The target is Stress-response A/B barrel domain-containing protein, from Actinomycetes.

Target sequence: MFRHVVMFTWTEAATEDQKTEVATRLRELPAVIGELRDYVVGADAGINEGNYDFAVVADFDSPEDYLVYRDHPTHRAVIAEFIAPIVASRAAVQYAF

Starting antibody Fv, with VH and VL each numbered sequentially: VH: QVQLQQSGPRLVRPSQTLSLTCAISGDSISKTGNIWSWIRQSPSRGLEWLGRTYYSTKWRNDYAVSVKSRITVNPDTSRNQFTLQLNSVTPEDTALYYCARTSTSIGGLVLAYWGQGTLVTVSS VL: QSALTQPASVSGSPGQSITISCTGTSSDTRYFQLMSWYQQHPDKAPKVLLYDVSKRPSGVSSRFSGSKSGNTASLTISGLQAEDQADYHCSSAIKNQGIVFGGGTKLTVL

Predicted structure:
Amino acid sequence: MFRHVVMFTWTEAATEDQKTEVATRLRELPAVIGELRDYVVGADAGINEGNYDFAVVADFDSPEDYLVYRDHPTHRAVIAEFIAPIVASRAAVQYAF
Amino acid sequence: QVQLQQSGPRLVRPSQTLSLTCAISGDSISKTGNIWSWIRQSPSRGLEWLGRTYYSTKWRNDYAVSVKSRITVNPDTSRNQFTLQLNSVTPEDTALYYCARTSTSIGGLVLAYWGQGTLVTVSS
Amino acid sequence: QSALTQPASVSGSPGQSITISCTGTSSDTRYFQLMSWYQQHPDKAPKVLLYDVSKRPSGVSSRFSGSKSGNTASLTISGLQAEDQADYHCSSAIKNQGIVFGGGTKLTVL
């Protein structure tokens, strides 16, 4: 199994509607991208200061399947239309398990 | 403005291969985010998605289970078109065939651009 | 048989509101976040009417609205007009099956 973890912070100008749209659009991807084995997204709970704002955890059978997801037209459209306009920073890690 | 123009024969004999072409204008088949599908419609089956082609690391296909063993969808980047081949046809393959593209502005999952339709009859 | 079930026909009078249902046969509600509706007039290709359950593309009248509850999506047409007489198809993206359409609903405006 191969896991991709990414976290975002949002710009100060990002609205709650924009943030909700990101979650909605990402949750649609498993129905279109067959290589996604598990896909969990969510906003930070707000318990601790200094946390990132949003996380994505995506699981695949292999790194090659991750690349299909990375370059998938539907995933890239979600990034370009909904994430890129409101993202301030990004951090990611990937590992086999 | 994206337009999809279909061409191909309207009569095909049983056991032969049905071949249709969808020519694209106002957009490029190679443009990032494009997904290209074939759909058919008949009185007995209604609308039925058959398959699609798209680029992710390489050209890939997804096919409906009902036709997976007989279908091929191919991009032709040099002619800005894509094709449907359906092998070993029977009269049950008689339908109105459409090509379509997903809209990137509607989240990439909706068939926003459709060809004009080609009625294909499979008969002796 | 389709994984999405629609009534075969519905009817209404001009000015009324009508609702067309689309019910999935799977208990997995993730499919129903991708519900779309298409309008098809005779001898024409389908045209997208709603996507993501309730969102309208540019140029689609606000008389068309959508909702979902569990595995059932609903299309509501308010203020029926003669030109609303058409076939209506729901669809969803289903993992490992591609795009699935309902059987279609013929709307007659009386």

Every structure and outcome here is a prediction, and none rests on a binding measurement.

## Trial 1: VH T32E

What happens if VH T32E puts a negative charge in CDR-H1? The variant scores far below the starting design, which remains the incumbent. The threonine only grazes target R76, so a glutamate might seem a natural partner for that arginine. Yet the variant cannot be placed on the target with confidence, leaving no contacts to explain the loss.

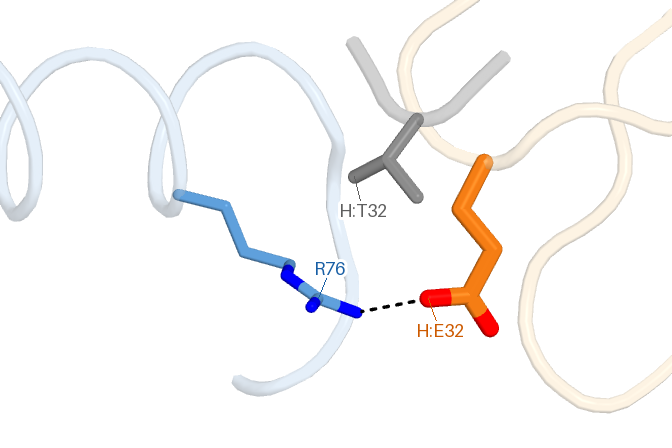
VH T32E beside target R76, with the old side chain in gray, the new one in orange and the target in blue. Dashes in these pictures mark polar contacts in a single prediction; the description keeps to bonds found in a majority of the models.

## Trial 2: VH G33L

How does a hydrophobic side chain fare next door, with VH G33L? It brings a large predicted gain and is carried forward. The glycine hardly reaches target P73, whereas the leucine rests against target R76, and VH T32 gains a hydrogen bond to the same arginine. Arginine offers both a nonpolar stem and a polar tip, and engaging both may be what helps in this background.

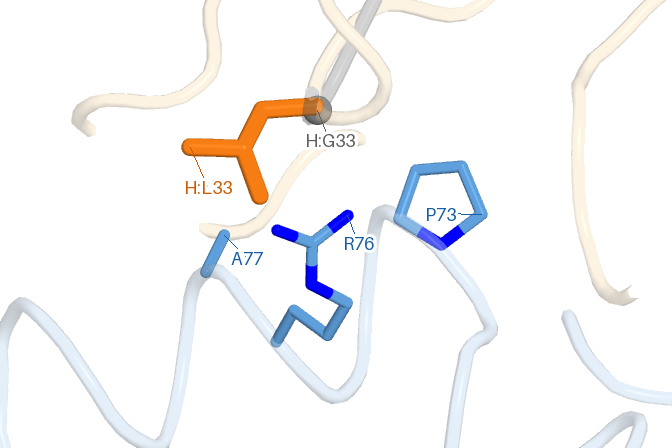
VH G33L with target P73, R76 and A77.

## Trial 3: VH Y55V

What if VH Y55V trades a CDR-H2 ring for a small branched side chain? The variant underperforms the incumbent in silico. Both residues merely brush target D71 and P73. Elsewhere, VH L33 gains packing with target A77 and VH R60 a salt bridge to target E35, while VL K95 loses its packing with target P30. These mixed shifts give no clear explanation.

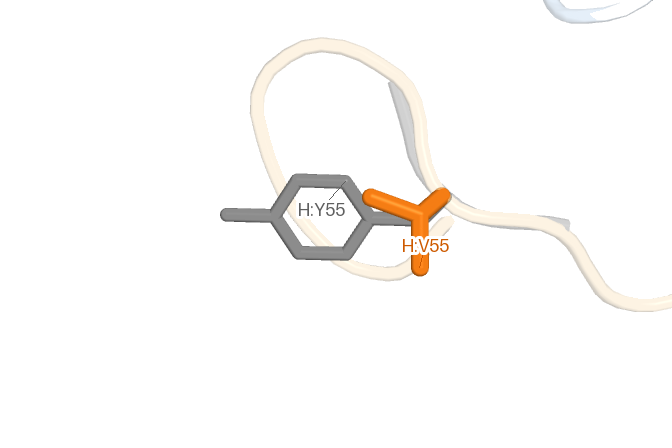
VH Y55V, with no target residue near enough to draw.

## Trial 4: VH R60Y

Can tyrosine stand in for arginine in CDR-H2, as VH R60Y? The result is a large predicted loss, so the arginine stays. In the incumbent it lies against target V68, but with tyrosine no reliable pose emerges. A rigid ring may fit poorly where a flexible chain lies, though that is only an inference.

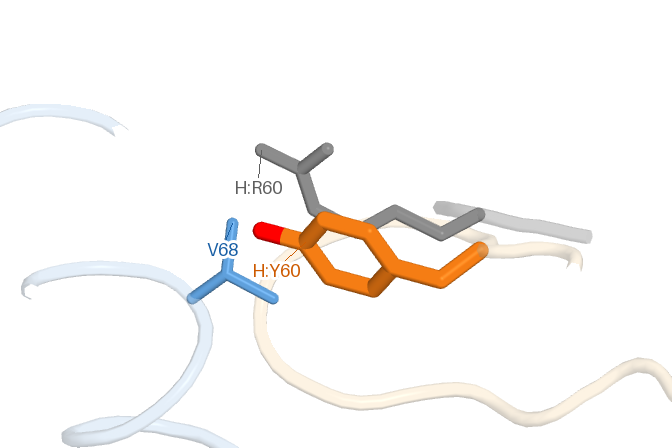
VH R60Y beside target V68.

## Trial 5: VH N34Y

And a tyrosine in CDR-H1, through VH N34Y? This one scores above the incumbent and replaces it. Like the asparagine, the tyrosine only skims target P73. The new contacts appear in CDR-H3, where VH T104 packs against target A77 and E81 and hydrogen-bonds to E81. The ring may therefore act indirectly, by positioning a neighboring loop.

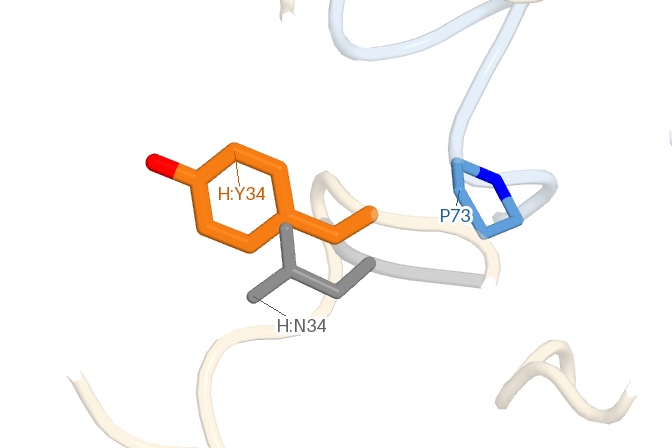
VH N34Y beside target P73.

## Trial 6: VL L34F

What does VL L34F do by turning a CDR-L1 side chain from aliphatic to aromatic? It is predicted to improve binding greatly, and the variant becomes the incumbent. Leucine packs against target E28 alone, while phenylalanine spans target T24, R27 and E28. A broad ring plausibly covers more of the nonpolar parts of these helix side chains.

The backbones of VH G108 and L109 also gain hydrogen bonds to target E28, and L109 adds packing with target A31. VL D52 no longer sits near the like charge of target E28. Together these changes seem to outweigh VL K95 losing its packing with target P30 and its hydrogen bond to the target I33 backbone.

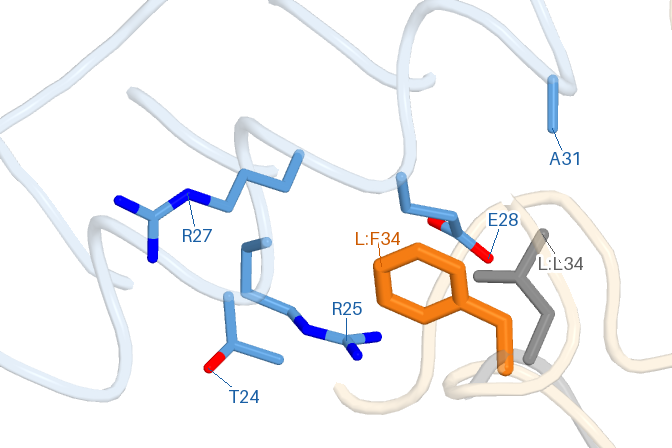
VL L34F with target T24, R25, R27, E28 and A31.

## Trial 7: VH L33G

What if VH L33G now returns that CDR-H1 position to glycine? The variant scores about level with the incumbent, which keeps its leucine. Packing against target R76 gives way to faint contact with target P73 and A77, and the VH T32 backbone loses its hydrogen bond to R76. The two substitutions kept since trial 2 may have made these contacts dispensable, a reminder that a residue's value depends on its background.

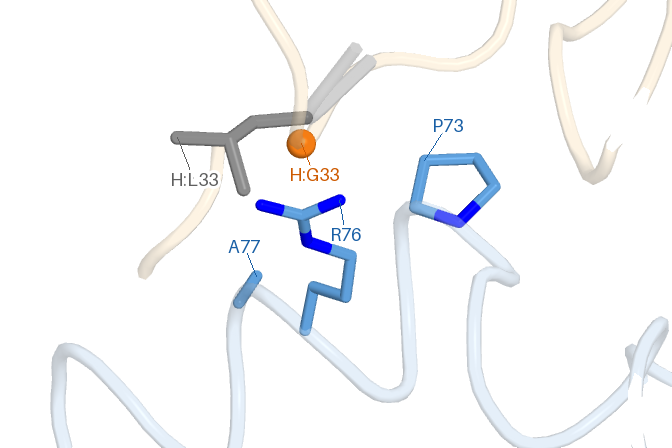
VH L33G with target P73, R76 and A77.

## Trial 8: VH S56M

How does CDR-H2 take a longer, nonpolar side chain in VH S56M? The substitution is predicted to impair binding and is dropped. Serine packs against target V68 and hydrogen-bonds to the target backbone at V68 and H72. Methionine lies against target V68, D71 and H72 but makes neither bond, and VH T57 loses its packing with target L67 and D71. The new packing, even with a salt bridge from VH R60 to target E35, apparently cannot make up the difference.

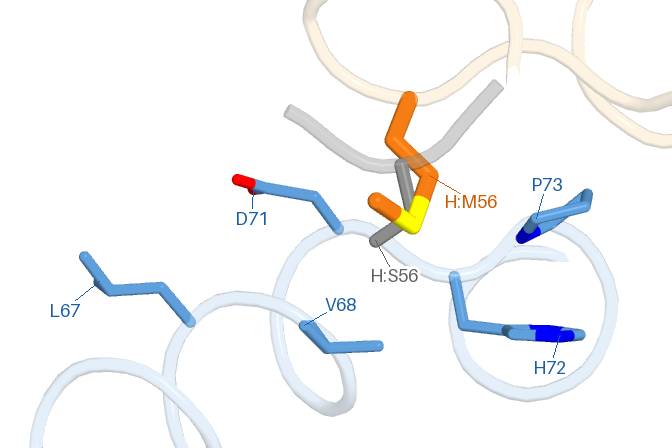
VH S56M with target L67, V68, D71, H72 and P73.

## Trial 9: VH L109R

What comes of a positive charge in CDR-H3, from VH L109R? The variant falls far below the incumbent in silico. Leucine packs against target E28, A31 and V32. Arginine keeps the packing and backbone hydrogen bond with E28 and adds a salt bridge there, but gives up A31 and V32. It also brings its charge close to target R25, which loses its hydrogen bond to the VH I106 backbone. Lost hydrophobic contact is the likely cost, perhaps compounded by repulsion.

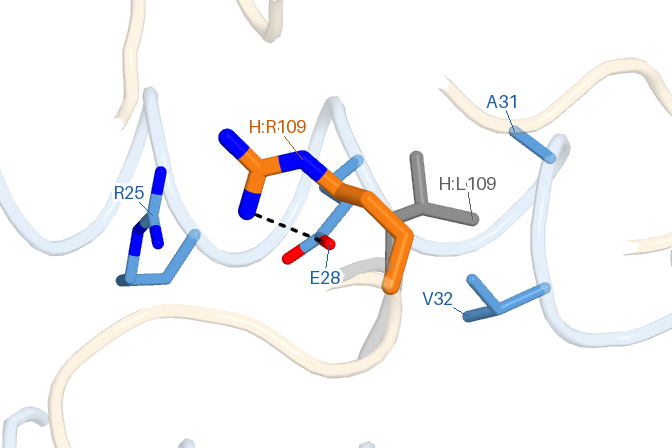
VH L109R with target R25, E28, A31 and V32.

## Trial 10: VL K55N

Does it matter if VL K55N removes a charge from CDR-L2? It gives a predicted loss, and the incumbent stands. The lysine forms a salt bridge with target E21, though it also sits near the positive target R25. Asparagine loses the bridge and only brushes R25. Hydrogen bonds also vanish between VH R52 and the target V32 backbone, and between the VH G108 and L109 backbones and target E28. The bridge seems worth the nearby repulsion.

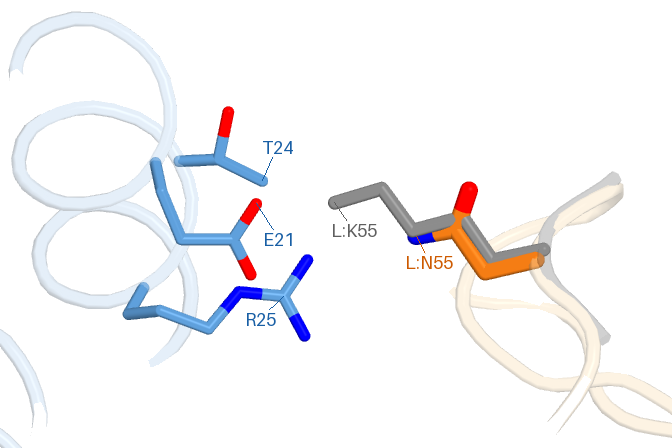
VL K55N with target E21, T24 and R25.

## Trial 11: VH R52Y

How does VH R52Y, another arginine-to-tyrosine substitution in CDR-H2, compare? It scores below the incumbent and is not kept. Arginine hydrogen-bonds to the backbone of target V32, a residue the tyrosine scarcely meets. CDR-H3 loses contacts too: VH I106 its hydrogen bond to target R25, and VH L109 its hydrogen bond and packing with target E28. The arginine may help seat that loop against the target helix.

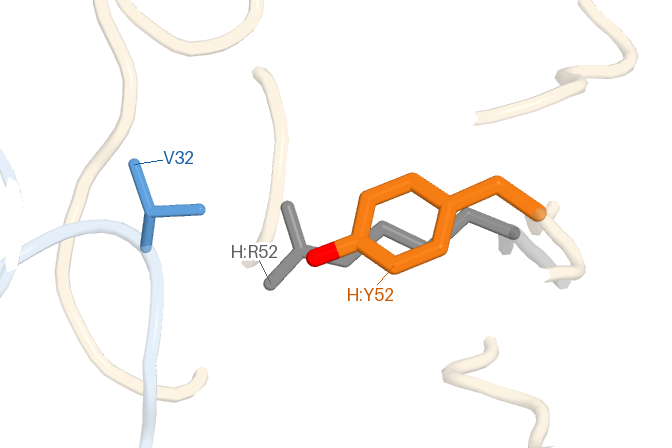
VH R52Y beside target V32.

## Trial 12: VH L109K

Would lysine behave differently from arginine in CDR-H3, as VH L109K? It too underperforms the incumbent in silico by a wide margin. Lysine makes a salt bridge with target E28, but the leucine's backbone hydrogen bond to E28 and its packing with target E28, A31 and V32 are gone. Both cations reach the acid and both fare badly, which suggests that nonpolar coverage matters more here than charge pairing.

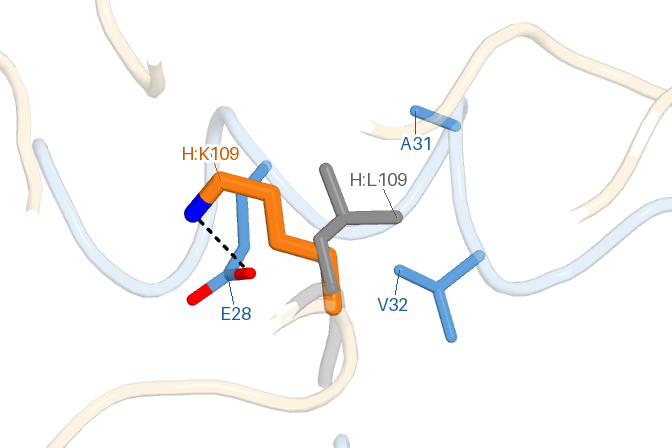
VH L109K with target E28, A31 and V32.

## Trial 13: VL K55S

What about a small hydroxyl side chain in CDR-L2, with VL K55S? Binding is predicted to suffer, so the lysine stays. Serine makes no lasting contact with the target, and the salt bridge to target E21 disappears. VH R52, G108 and L109 lose the same hydrogen bonds as with asparagine. The repeated pattern supports the idea that this charge pair steadies the wider interface.

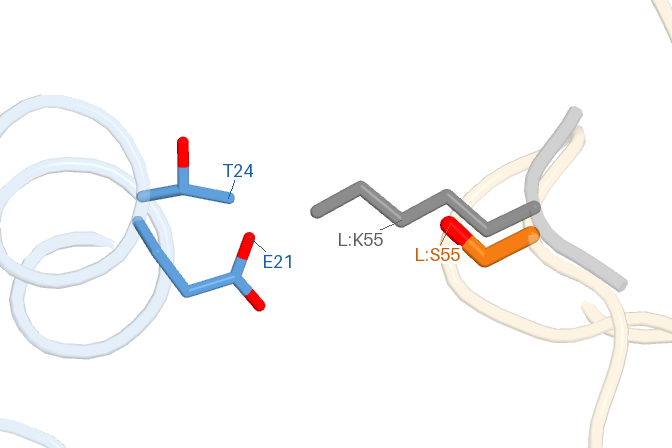
VL K55S with target E21 and T24.

## Trial 14: VL Y31L

What follows when VL Y31L swaps a CDR-L1 ring for leucine? Predicted binding is essentially unchanged, and the incumbent is retained. Tyrosine rests against target P30 and A31, while leucine holds no consistent contact. This packing appears to contribute little, although the contacts do not reveal why.

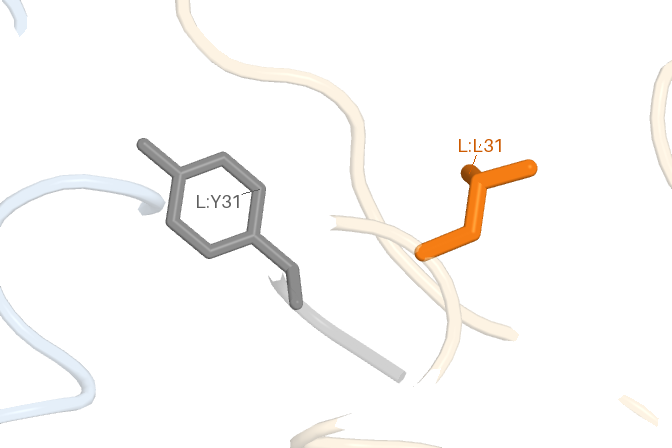
VL Y31L, with the old binder laid onto the new pose and no target residue near enough to draw.

## Trial 15: VL K95Y

How does an aromatic residue fare in CDR-L3, with VL K95Y? The variant roughly ties in silico, so the incumbent stays. Lysine hydrogen-bonds to the target backbone at P30 and L36, whereas tyrosine just grazes target R37. The lysine's partners shift from variant to variant, which may mark a mobile side chain whose bonds add little.

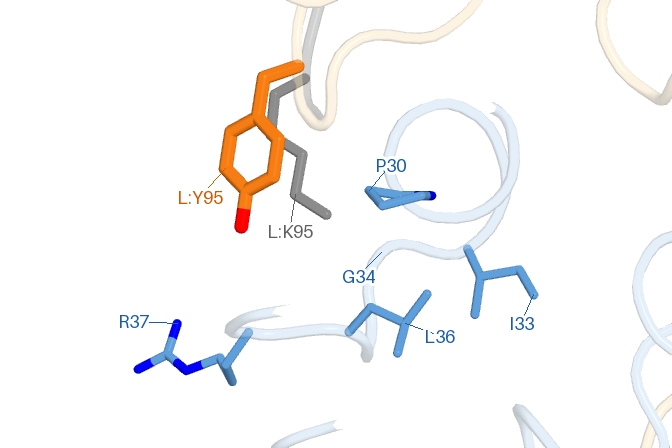
VL K95Y with target P30, I33, G34, L36 and R37.

## The resulting design

The best design overall is the one from trial 6, carrying VH G33L, VH N34Y and VL L34F. It scores far above the start, and its interface is predicted with confidence.

Final sequence: VH: QVQLQQSGPRLVRPSQTLSLTCAISGDSISKTLYIWSWIRQSPSRGLEWLGRTYYSTKWRNDYAVSVKSRITVNPDTSRNQFTLQLNSVTPEDTALYYCARTSTSIGGLVLAYWGQGTLVTVSS VL: QSALTQPASVSGSPGQSITISCTGTSSDTRYFQFMSWYQQHPDKAPKVLLYDVSKRPSGVSSRFSGSKSGNTASLTISGLQAEDQADYHCSSAIKNQGIVFGGGTKLTVL

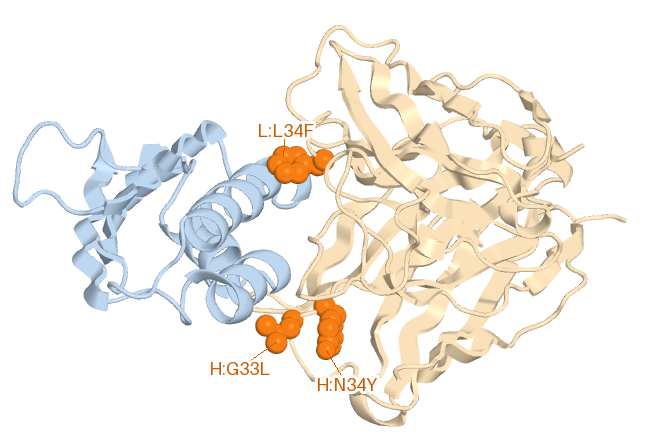
The final complex, with the target in pale blue, the binder in pale orange and the side chains that differ from the start as orange spheres.

## What the target wants

Along the target helix from E21 to V32, the predictions favor an aromatic ring at VL 34 across target T24, R27 and E28, and a hydrophobic residue at VH 109 against target A31 and V32. They also favor lysine at VL 55 to pair with target E21, and arginine at VH 52 to reach the target V32 backbone.

On the target stretch from L67 to E81, they favor a small hydrogen-bond donor at VH 56 and arginine over tyrosine at VH 60. Tyrosines are preferred at VH 34 and 55 despite little direct contact. Leucine at VH 33, against target R76, helps in the starting background but is dispensable later, and VL 31 and 95 each tolerate the one substitution tried.

The predictions disfavor glutamate at VH 32, a positive charge at VH 109 even when it forms a salt bridge, and trading the polar contacts of VH 52, VH 56 or VL 55 for side chains that do not remake them.